The target is a TetR-like C-terminal domain-containing protein from Catenibacterium; the sequence used here may be just one domain of it. The site is largely helical, with exposed methionines and a glycine amid charged side chains.

Target sequence: MRLLYKIKKDQVYIMNVFHSLNQEEFQDYLSPMIHGLLKMKIEEETQEISIKESDKEFIARFYSYCIVGLLIDWIKDDMKESPELLSDKMSEIMDGCIHRALKRFEIHQN

The binder is a nanobody, numbered sequentially along its chain rather than by an antibody scheme.

Starting sequence: EVQLVESGGGVVQPGGSLRLSCVASRIIYLLYVMAWYRQTPGNQRDWLATIADIVIIAYADSVKGRFTVSRDNAKNTVYLQMNSLRPEDTALYYCRDYSYDYWGQGTLVTVSS

A model of the two together, with the target as the first chain:
């Protein structure tokens, strides 16, 4: 994902922000962006299905906790793993998972 | 409290163009995600486009190629450029902040002869 590459390119700036904030403050900085990106993905995936807005929000929040945690750990480890490798692992694990979750919450009119 | 204010709506002929603006009343959203929606009476709001960064952008299939979202962080503003407008694009257009789930009041776009 381009997000990881952007974070790595700005590593000095990101590490300065990370050191300026406690962990809770840094999560509050990062979480809204990750949550919003997941909502964007969900809107792309739900153009052809009917699903409650509250369920979209829950699914976005569910996956955001995993991604934020992994990114925080990566930043704490001085971004040693390449953005490409980290993104590939996350994509491999999540392949089709969001779509499958959305289908389980689809509203069927009967 | 953040207030989102849309503007730029109006009446336009089919095939015409309009640019909508969404201005945030407080500090710039450099890392936050903004989206455009539209609504016709009796229907849910339809997602149109989302912008998270000047290069992280997604569009609904129904508007891809005709609508372009952009942002000017110095002005706390997000834009929706709408080209090749059709009568079915007639709706109330809203901007939305995904971070705090704020909505604007809407701006009306009417596409008619």
């Amino acid at each position: 994902m381009r997000l990881l590459y952007k974070i790595k390119k700005d590593q000095v700036y990101i590490m300065n922000v990370f050191h300026s904030l406690n962990q809770e403050e840094f999560q509050d900085y990062l979480s809204p962006m990750i949550h919003g990106l997941l909502k964007m993905k969900i809107e792309e995936e739900t153009q052809e299905i009917s699903i409650k807005e509250s369920d979209k929000e829950f699914i976005a929040r569910f996956y955001s906790y995993c991604i934020v945690g992994l990114l925080i750990d990566w930043i704490k480890d001085d971004m040693k793993e390449s953005p490409e490798l980290l993104s590939d692992k996350m994509s491999e694990i999540m392949d089709g998972c969001i779509h499958r979750a959305l289908k389980r919450f689809e509203i069927h009119q009967n | 409290e953040v207030q989102l204010v849309e503007s730029g709506g109006g009446v336009v002929q089919p095939g015409g163009s309009l640019r909508l603006s969404c201005v945030a009343s407080r500090i710039i959203y450099l890392l936050y995600v903004m989206a455009w929606y539209r609504q016709t009476p009796g229907n849910q709001r339809d997602w149109l486009a989302t912008i998270a960064d000047i290069v992280i952008i997604a569009y609904a299939d129904s508007v891809k190629g005709r609508f372009t979202v952009s942002r000017d962080n110095a002005k706390n503003t997000v834009y929706l450029q709408m080209n090749s407008l059709r009568p079915e694009d007639t709706a109330l257009y809203y901007c939305r902040d995904y971070s705090y789930d704020y909505w604007g009041q809407g701006t009306l776009v009417t596409v008619s002869s």

Nothing here rests on binding measurements: every structure and outcome is a prediction. Each variant is made from, and compared with, the best design so far, called the baseline.

Problem: Binder L31 and Y32 in CDR1 and I56 in CDR2 all touch the target. What does L31K/Y32R/I56L do?

Solution: It is computed to be strongly unfavorable. In the baseline, L31 rests against target Y29 and M33, Y32 against P32, and I56 against M40. The variant has no reliable pose. Two positive charges may suit this nonpolar patch poorly, but the three replacements cannot be judged separately.

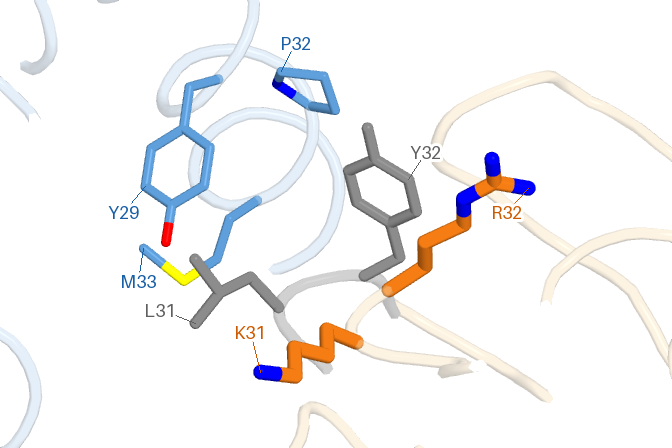
L31K and Y32R laid onto the baseline pose near target Y29, P32 and M33, with old side chains gray, new ones orange and target residues blue. These views use one predicted model apiece and draw its polar contacts as dashes; a bond that most other predictions lack is treated as absent in the text.

Problem: What happens when CDR3 trades a charge for a ring in R96Y?

Solution: This replacement is computed to be highly unfavorable. Binder R96 forms salt bridges with target E53 and E57, despite lying near the like charge of K39. With tyrosine, no dependable pose emerges, probably because a neutral ring cannot pair with those glutamates.

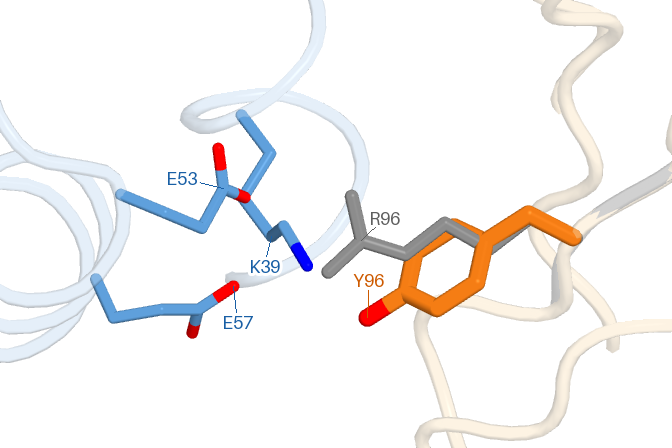
R96Y superimposed on the baseline pose, with target K39, E53 and E57.

Problem: V55I adds a single carbon to CDR2. How does it fare?

Solution: The change is computed to be unfavorable by a wide margin. Binder V55 has no steady partner on the target, yet the isoleucine variant cannot be placed with confidence. The contacts do not explain this.

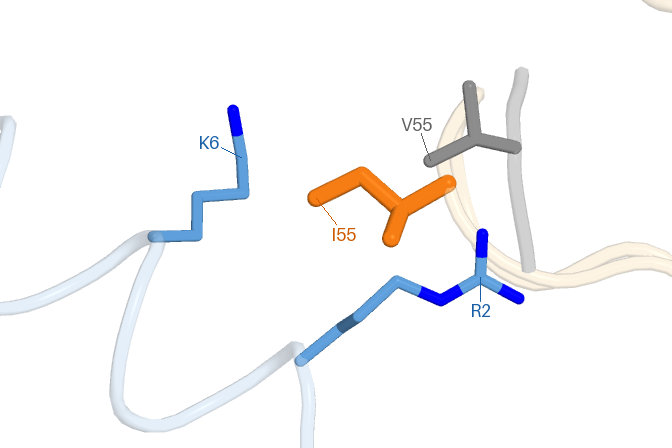
V55I laid onto the baseline pose beside target R2 and K6.

Problem: L31V/A58I/R96K keeps each residue's chemical class while changing its size. What follows?

Solution: The set is computed to be strongly unfavorable. Binder L31 contacts target Y29 and M33, A58 in CDR2 contacts M40 and E44, and R96 pairs with E53 and E57. The variant's pose is uncertain. Valine and lysine may fall short of these partners, or isoleucine may crowd its own.

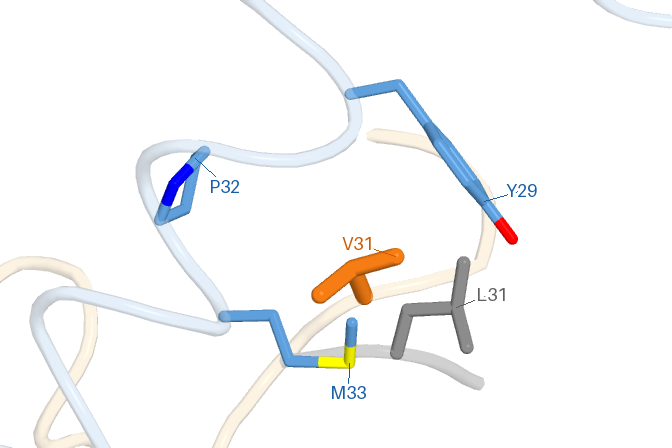
L31V with target Y29, P32 and M33.

Problem: What comes of L31E in CDR1 together with D53N/Y59K in CDR2?

Solution: The combination is computed to be unfavorable, and it yields no trustworthy pose. Binder D53 only grazes target K6, as Y59 does Q47, so L31 has the most substantial contacts of the three. A carboxylate beside target Y29 and M33 may be costly, as may removing one near K6.

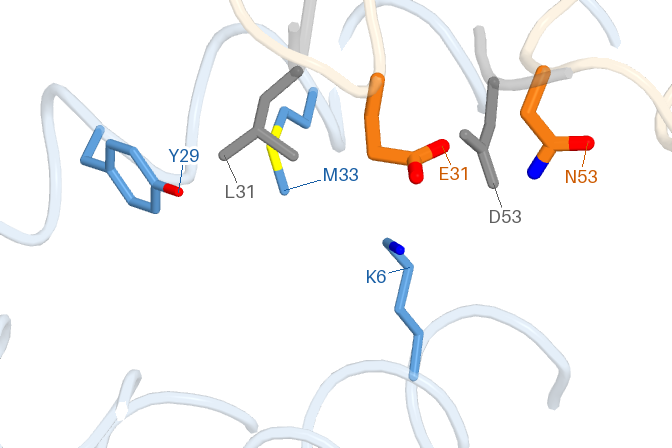
L31E and D53N with target K6, Y29 and M33.

Problem: L31A/V33L/D53W shrinks one binder side chain and enlarges two. What is the effect?

Solution: It is computed to be very unfavorable, with no settled pose. Binder V33 in CDR1 lies against target G36. Glycine lets a partner come close to the helix backbone, so leucine may be too long here. Trimming L31 or putting tryptophan near target K6 could also contribute.

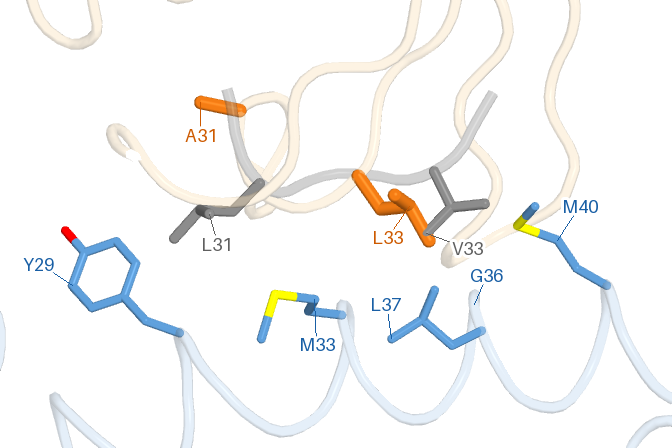
V33L and L31A with target Y29, M33, G36, L37 and M40.

Problem: How does the binder respond to Y32V/T50W/S99W, one replacement in each CDR?

Solution: This variant is computed to be heavily unfavorable. Binder Y32 leans on target P32, S99 brushes the same proline, and T50 meets M40. The new arrangement cannot be modelled reliably; two tryptophans may need more room than threonine and serine leave.

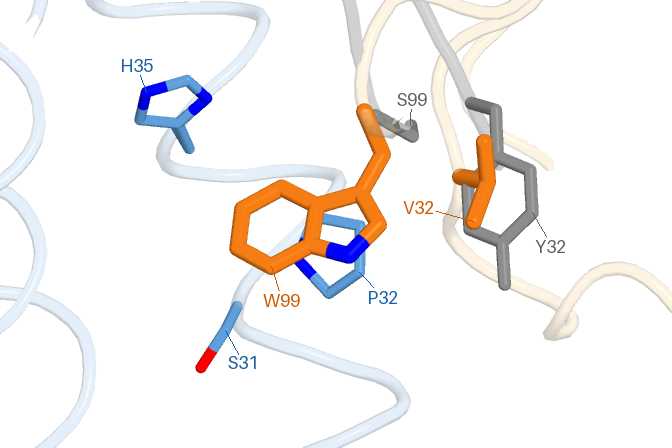
S99W and Y32V with target S31, P32 and H35.

Problem: What does Y59D in CDR2 do on its own?

Solution: It is computed to be strongly unfavorable. Binder Y59 makes only glancing contact with target Q47, which hardly explains why the pose becomes uncertain. Perhaps the ring supports the nanobody's own structure.

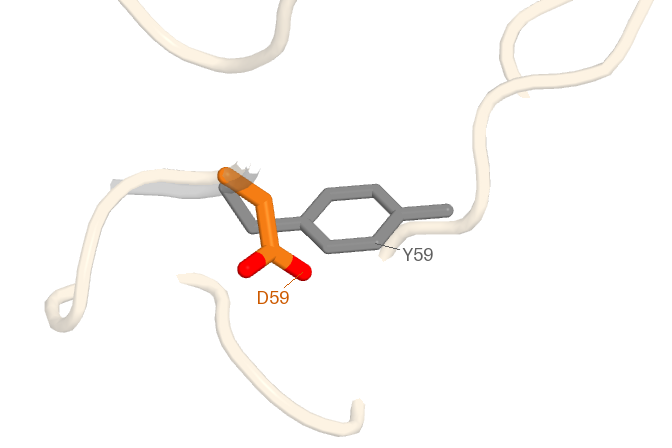
Y59D laid onto the baseline pose, with no target residue close enough to draw.

Problem: V33L/I56L swaps two nonpolar binder residues for leucine. Where does that lead?

Solution: The pair is computed to be highly unfavorable. Binder V33 and I56 fit against target G36 and M40, and the variant finds no convincing pose. Both original side chains branch next to the backbone, whereas leucine branches farther out, so shape may matter as well as hydrophobicity. Neither replacement is tested alone.

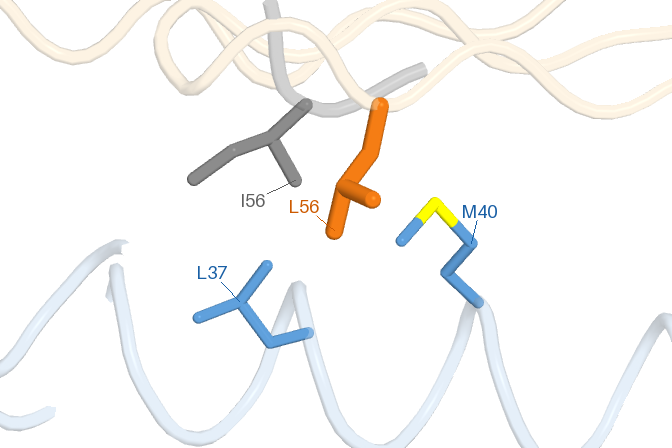
I56L with target L37 and M40.

Problem: What if CDR2 receives a negative charge through V55D?

Solution: The replacement is computed to be favorable. Where valine has no steady contact, binder D55 makes a backbone hydrogen bond with target R2. Binder I56 also comes to rest on R2, while L31 loses its contact with target M33. An acid plausibly suits this basic end of the target better than valine or isoleucine. V55D enters the baseline.

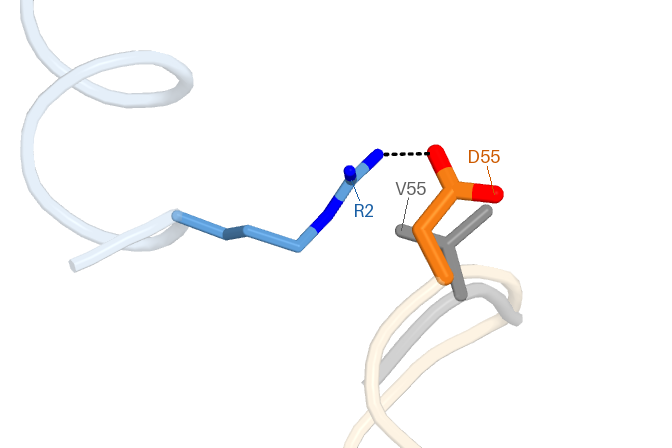
V55D beside target R2.

Problem: Y98H puts a smaller ring in CDR3. What changes?

Solution: The effect is computed to be roughly neutral. Histidine keeps the packing of binder Y98 against target G36 and K39, but not its backbone hydrogen bond with H35. Binder V33 gains contact with target L37, perhaps offsetting that loss. The baseline keeps tyrosine.

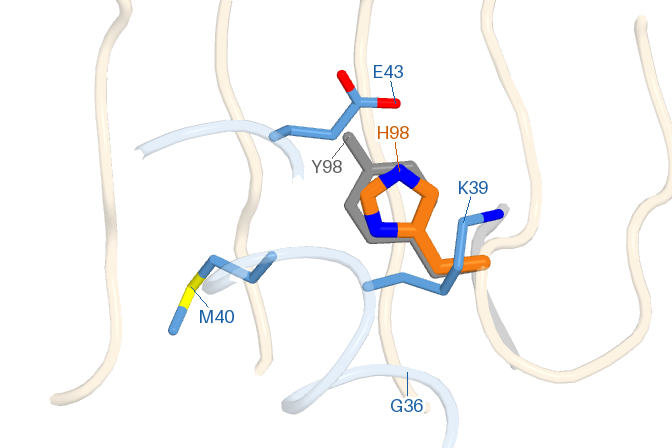
Y98H with target G36, K39, M40 and E43.

Problem: How does T50L/D55P/S99I, with three nonpolar residues across CDR2 and CDR3, compare?

Solution: It is computed to be far less favorable, and its pose is unresolved. In the baseline, binder T50 meets target M40, D55 bonds with R2, and S99 skims P32. Proline removes the acid and constrains the backbone, while the other two replacements add bulk; any of these could be responsible.

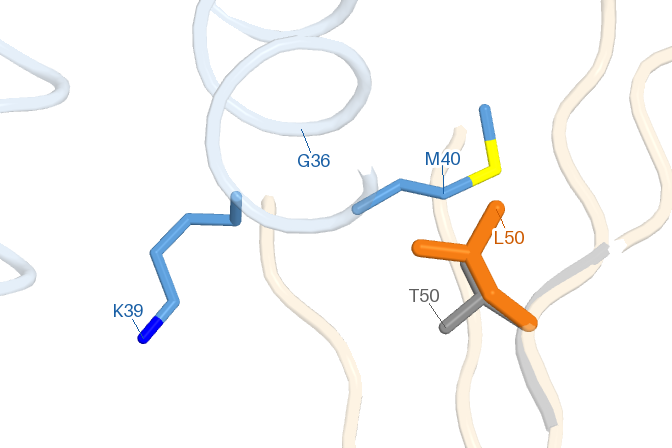
T50L superimposed on the baseline pose, with target G36, K39 and M40.

Problem: D53R/D55Q replaces two aspartates in CDR2. What is the result?

Solution: The variant is computed to be unfavorable. Binder position 53 has no steady contact before or after, and Q55 lacks the backbone hydrogen bond that D55 makes with target R2. The loop also becomes more positive near target R2 and K6, which probably works against it.

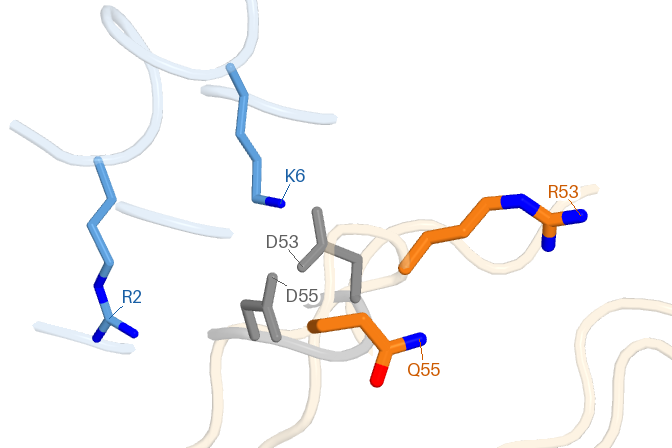
D55Q and D53R with target R2 and K6.

Problem: What does the larger ring of Y98W do in CDR3?

Solution: Tryptophan is computed to be strongly unfavorable. Binder Y98 sits against target G36 and K39 and bonds with H35, whereas the variant has no reliable placement. Since histidine is tolerated, limited space along this helix is a reasonable inference.

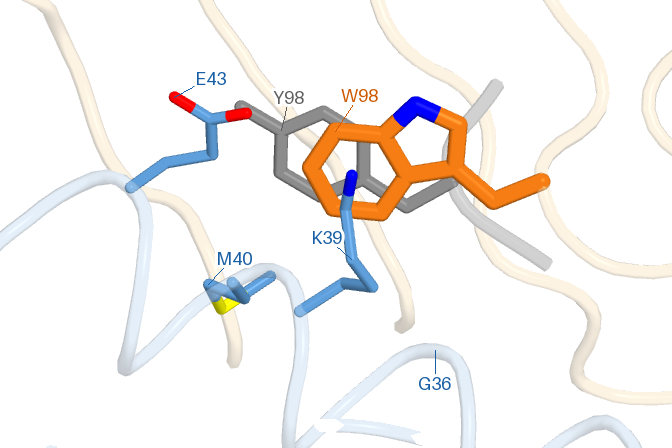
Y98W with target G36, K39, M40 and E43.

Problem: What happens with L31N in CDR1 and Y98L in CDR3?

Solution: Together they are computed to be favorable. Binder L31 has no steady contact in this baseline, and N31 lightly touches target Y29, P32 and M33. L98 keeps target K39 but gives up G36 and the bond with H35. The pose shifts: binder D53 gains salt bridges with target K6 and K9, and V33 takes up contact with L37 as I56 loses it. The gain may come from this repositioning, though neither replacement can be credited alone. Both join the baseline.

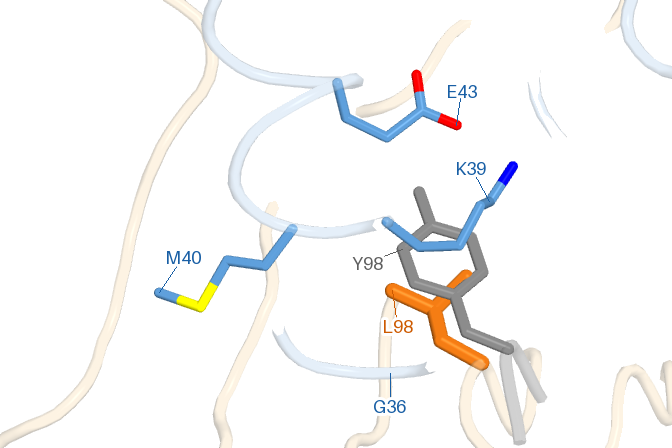
Y98L with target G36, K39, M40 and E43.

Problem: L30P/I54E/S99N alters all three CDRs. How does it turn out?

Solution: This set is computed to be favorable. Binder P30, like L30, makes a backbone hydrogen bond with target K6 and lies against Y13. I54 grazes target K9, while E54 has no steady partner. N99 still contacts target P32, without the hydrogen bond S99 makes to its backbone.

Elsewhere, binder L98 reaches target G36 and D101 forms a salt bridge with K39, while A58 loses contact with M40. These indirect changes may explain the gain, but no single replacement is isolated. All three are carried forward.

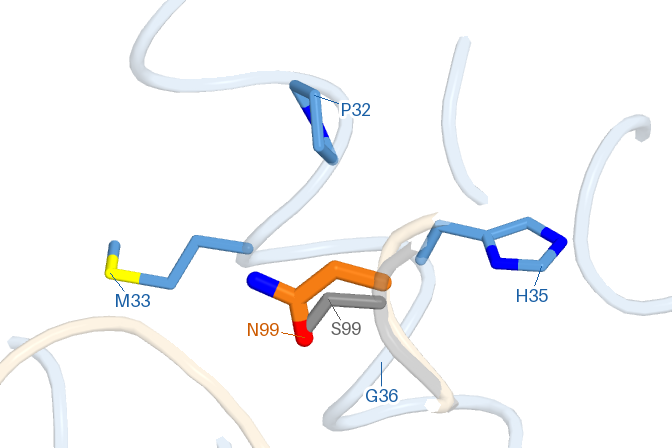
S99N with target P32, M33, H35 and G36.

Problem: What follows from V33S in CDR1 with A52M/A58R in CDR2?

Solution: The variant is computed to be strongly unfavorable. Binder S33 keeps target G36 but loses L37. M52 lies against target K6 and L37, without A52's backbone hydrogen bond to K6. R58 keeps contact with target E44, adds a salt bridge to it and reaches M40. Meanwhile three binder–target contacts disappear: the D55–Y5 hydrogen bond, L98–G36 packing and the D101–K39 salt bridge. The new contacts seemingly cannot make up for the disturbance, and the baseline stands.

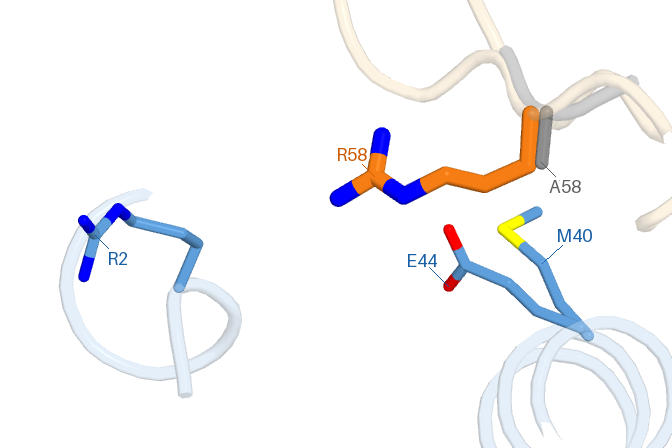
A58R with target R2, M40 and E44.

The best design overall carries L30P/L31N/I54E/V55D/Y98L/S99N. It is computed to be far more favorable than the start, with a confidently predicted interface.

Final sequence: EVQLVESGGGVVQPGGSLRLSCVASRIIYPNYVMAWYRQTPGNQRDWLATIADEDIIAYADSVKGRFTVSRDNAKNTVYLQMNSLRPEDTALYYCRDLNYDYWGQGTLVTVSS

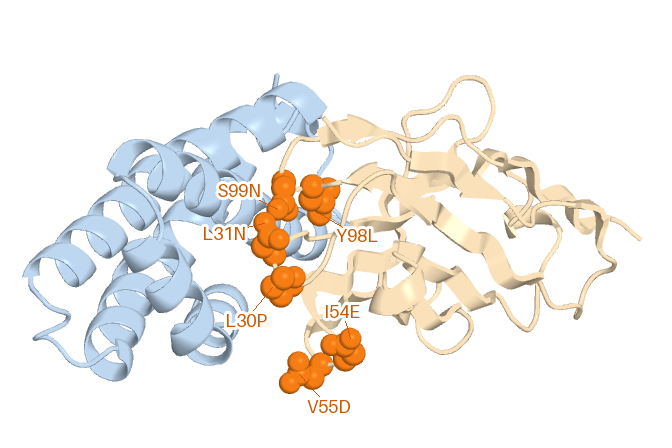
The final complex, with the target pale blue, the binder pale orange and side chains that differ from the start as orange spheres.

What does this target want from a binder? Along its central helix, the predictions favor modest, close-fitting side chains. Binder V33 covers target G36 and L37, T50 and I56 meet M40, L98 lies on G36 and K39, and N99 and Y100 contact P32. Nearby, binder P30 and N31 rest on target Y13 and Y29, respectively.

Around this core, the predictions favor complementary charge. The target's basic end suits acids in CDR2: binder D53 pairs with K6 and K9, while D55 pairs with K9 and hydrogen bonds to Y5. Binder P30 and A52 add backbone hydrogen bonds with target K6. In CDR3, R96 pairs with target E43, E53 and E57, and D101 with K39. Framework Y37, W47 and D61, never varied, engage the target's stretch from E43 to Q47.

On the strength of single replacements, the predictions argue against tyrosine at binder position 96, tryptophan at 98, isoleucine at 55 and aspartate at 59. Combined replacements suggest, less firmly, avoiding extra bulk at 33, 50, 52 and 58, and keeping CDR2 from turning positive where it faces the target's basic residues.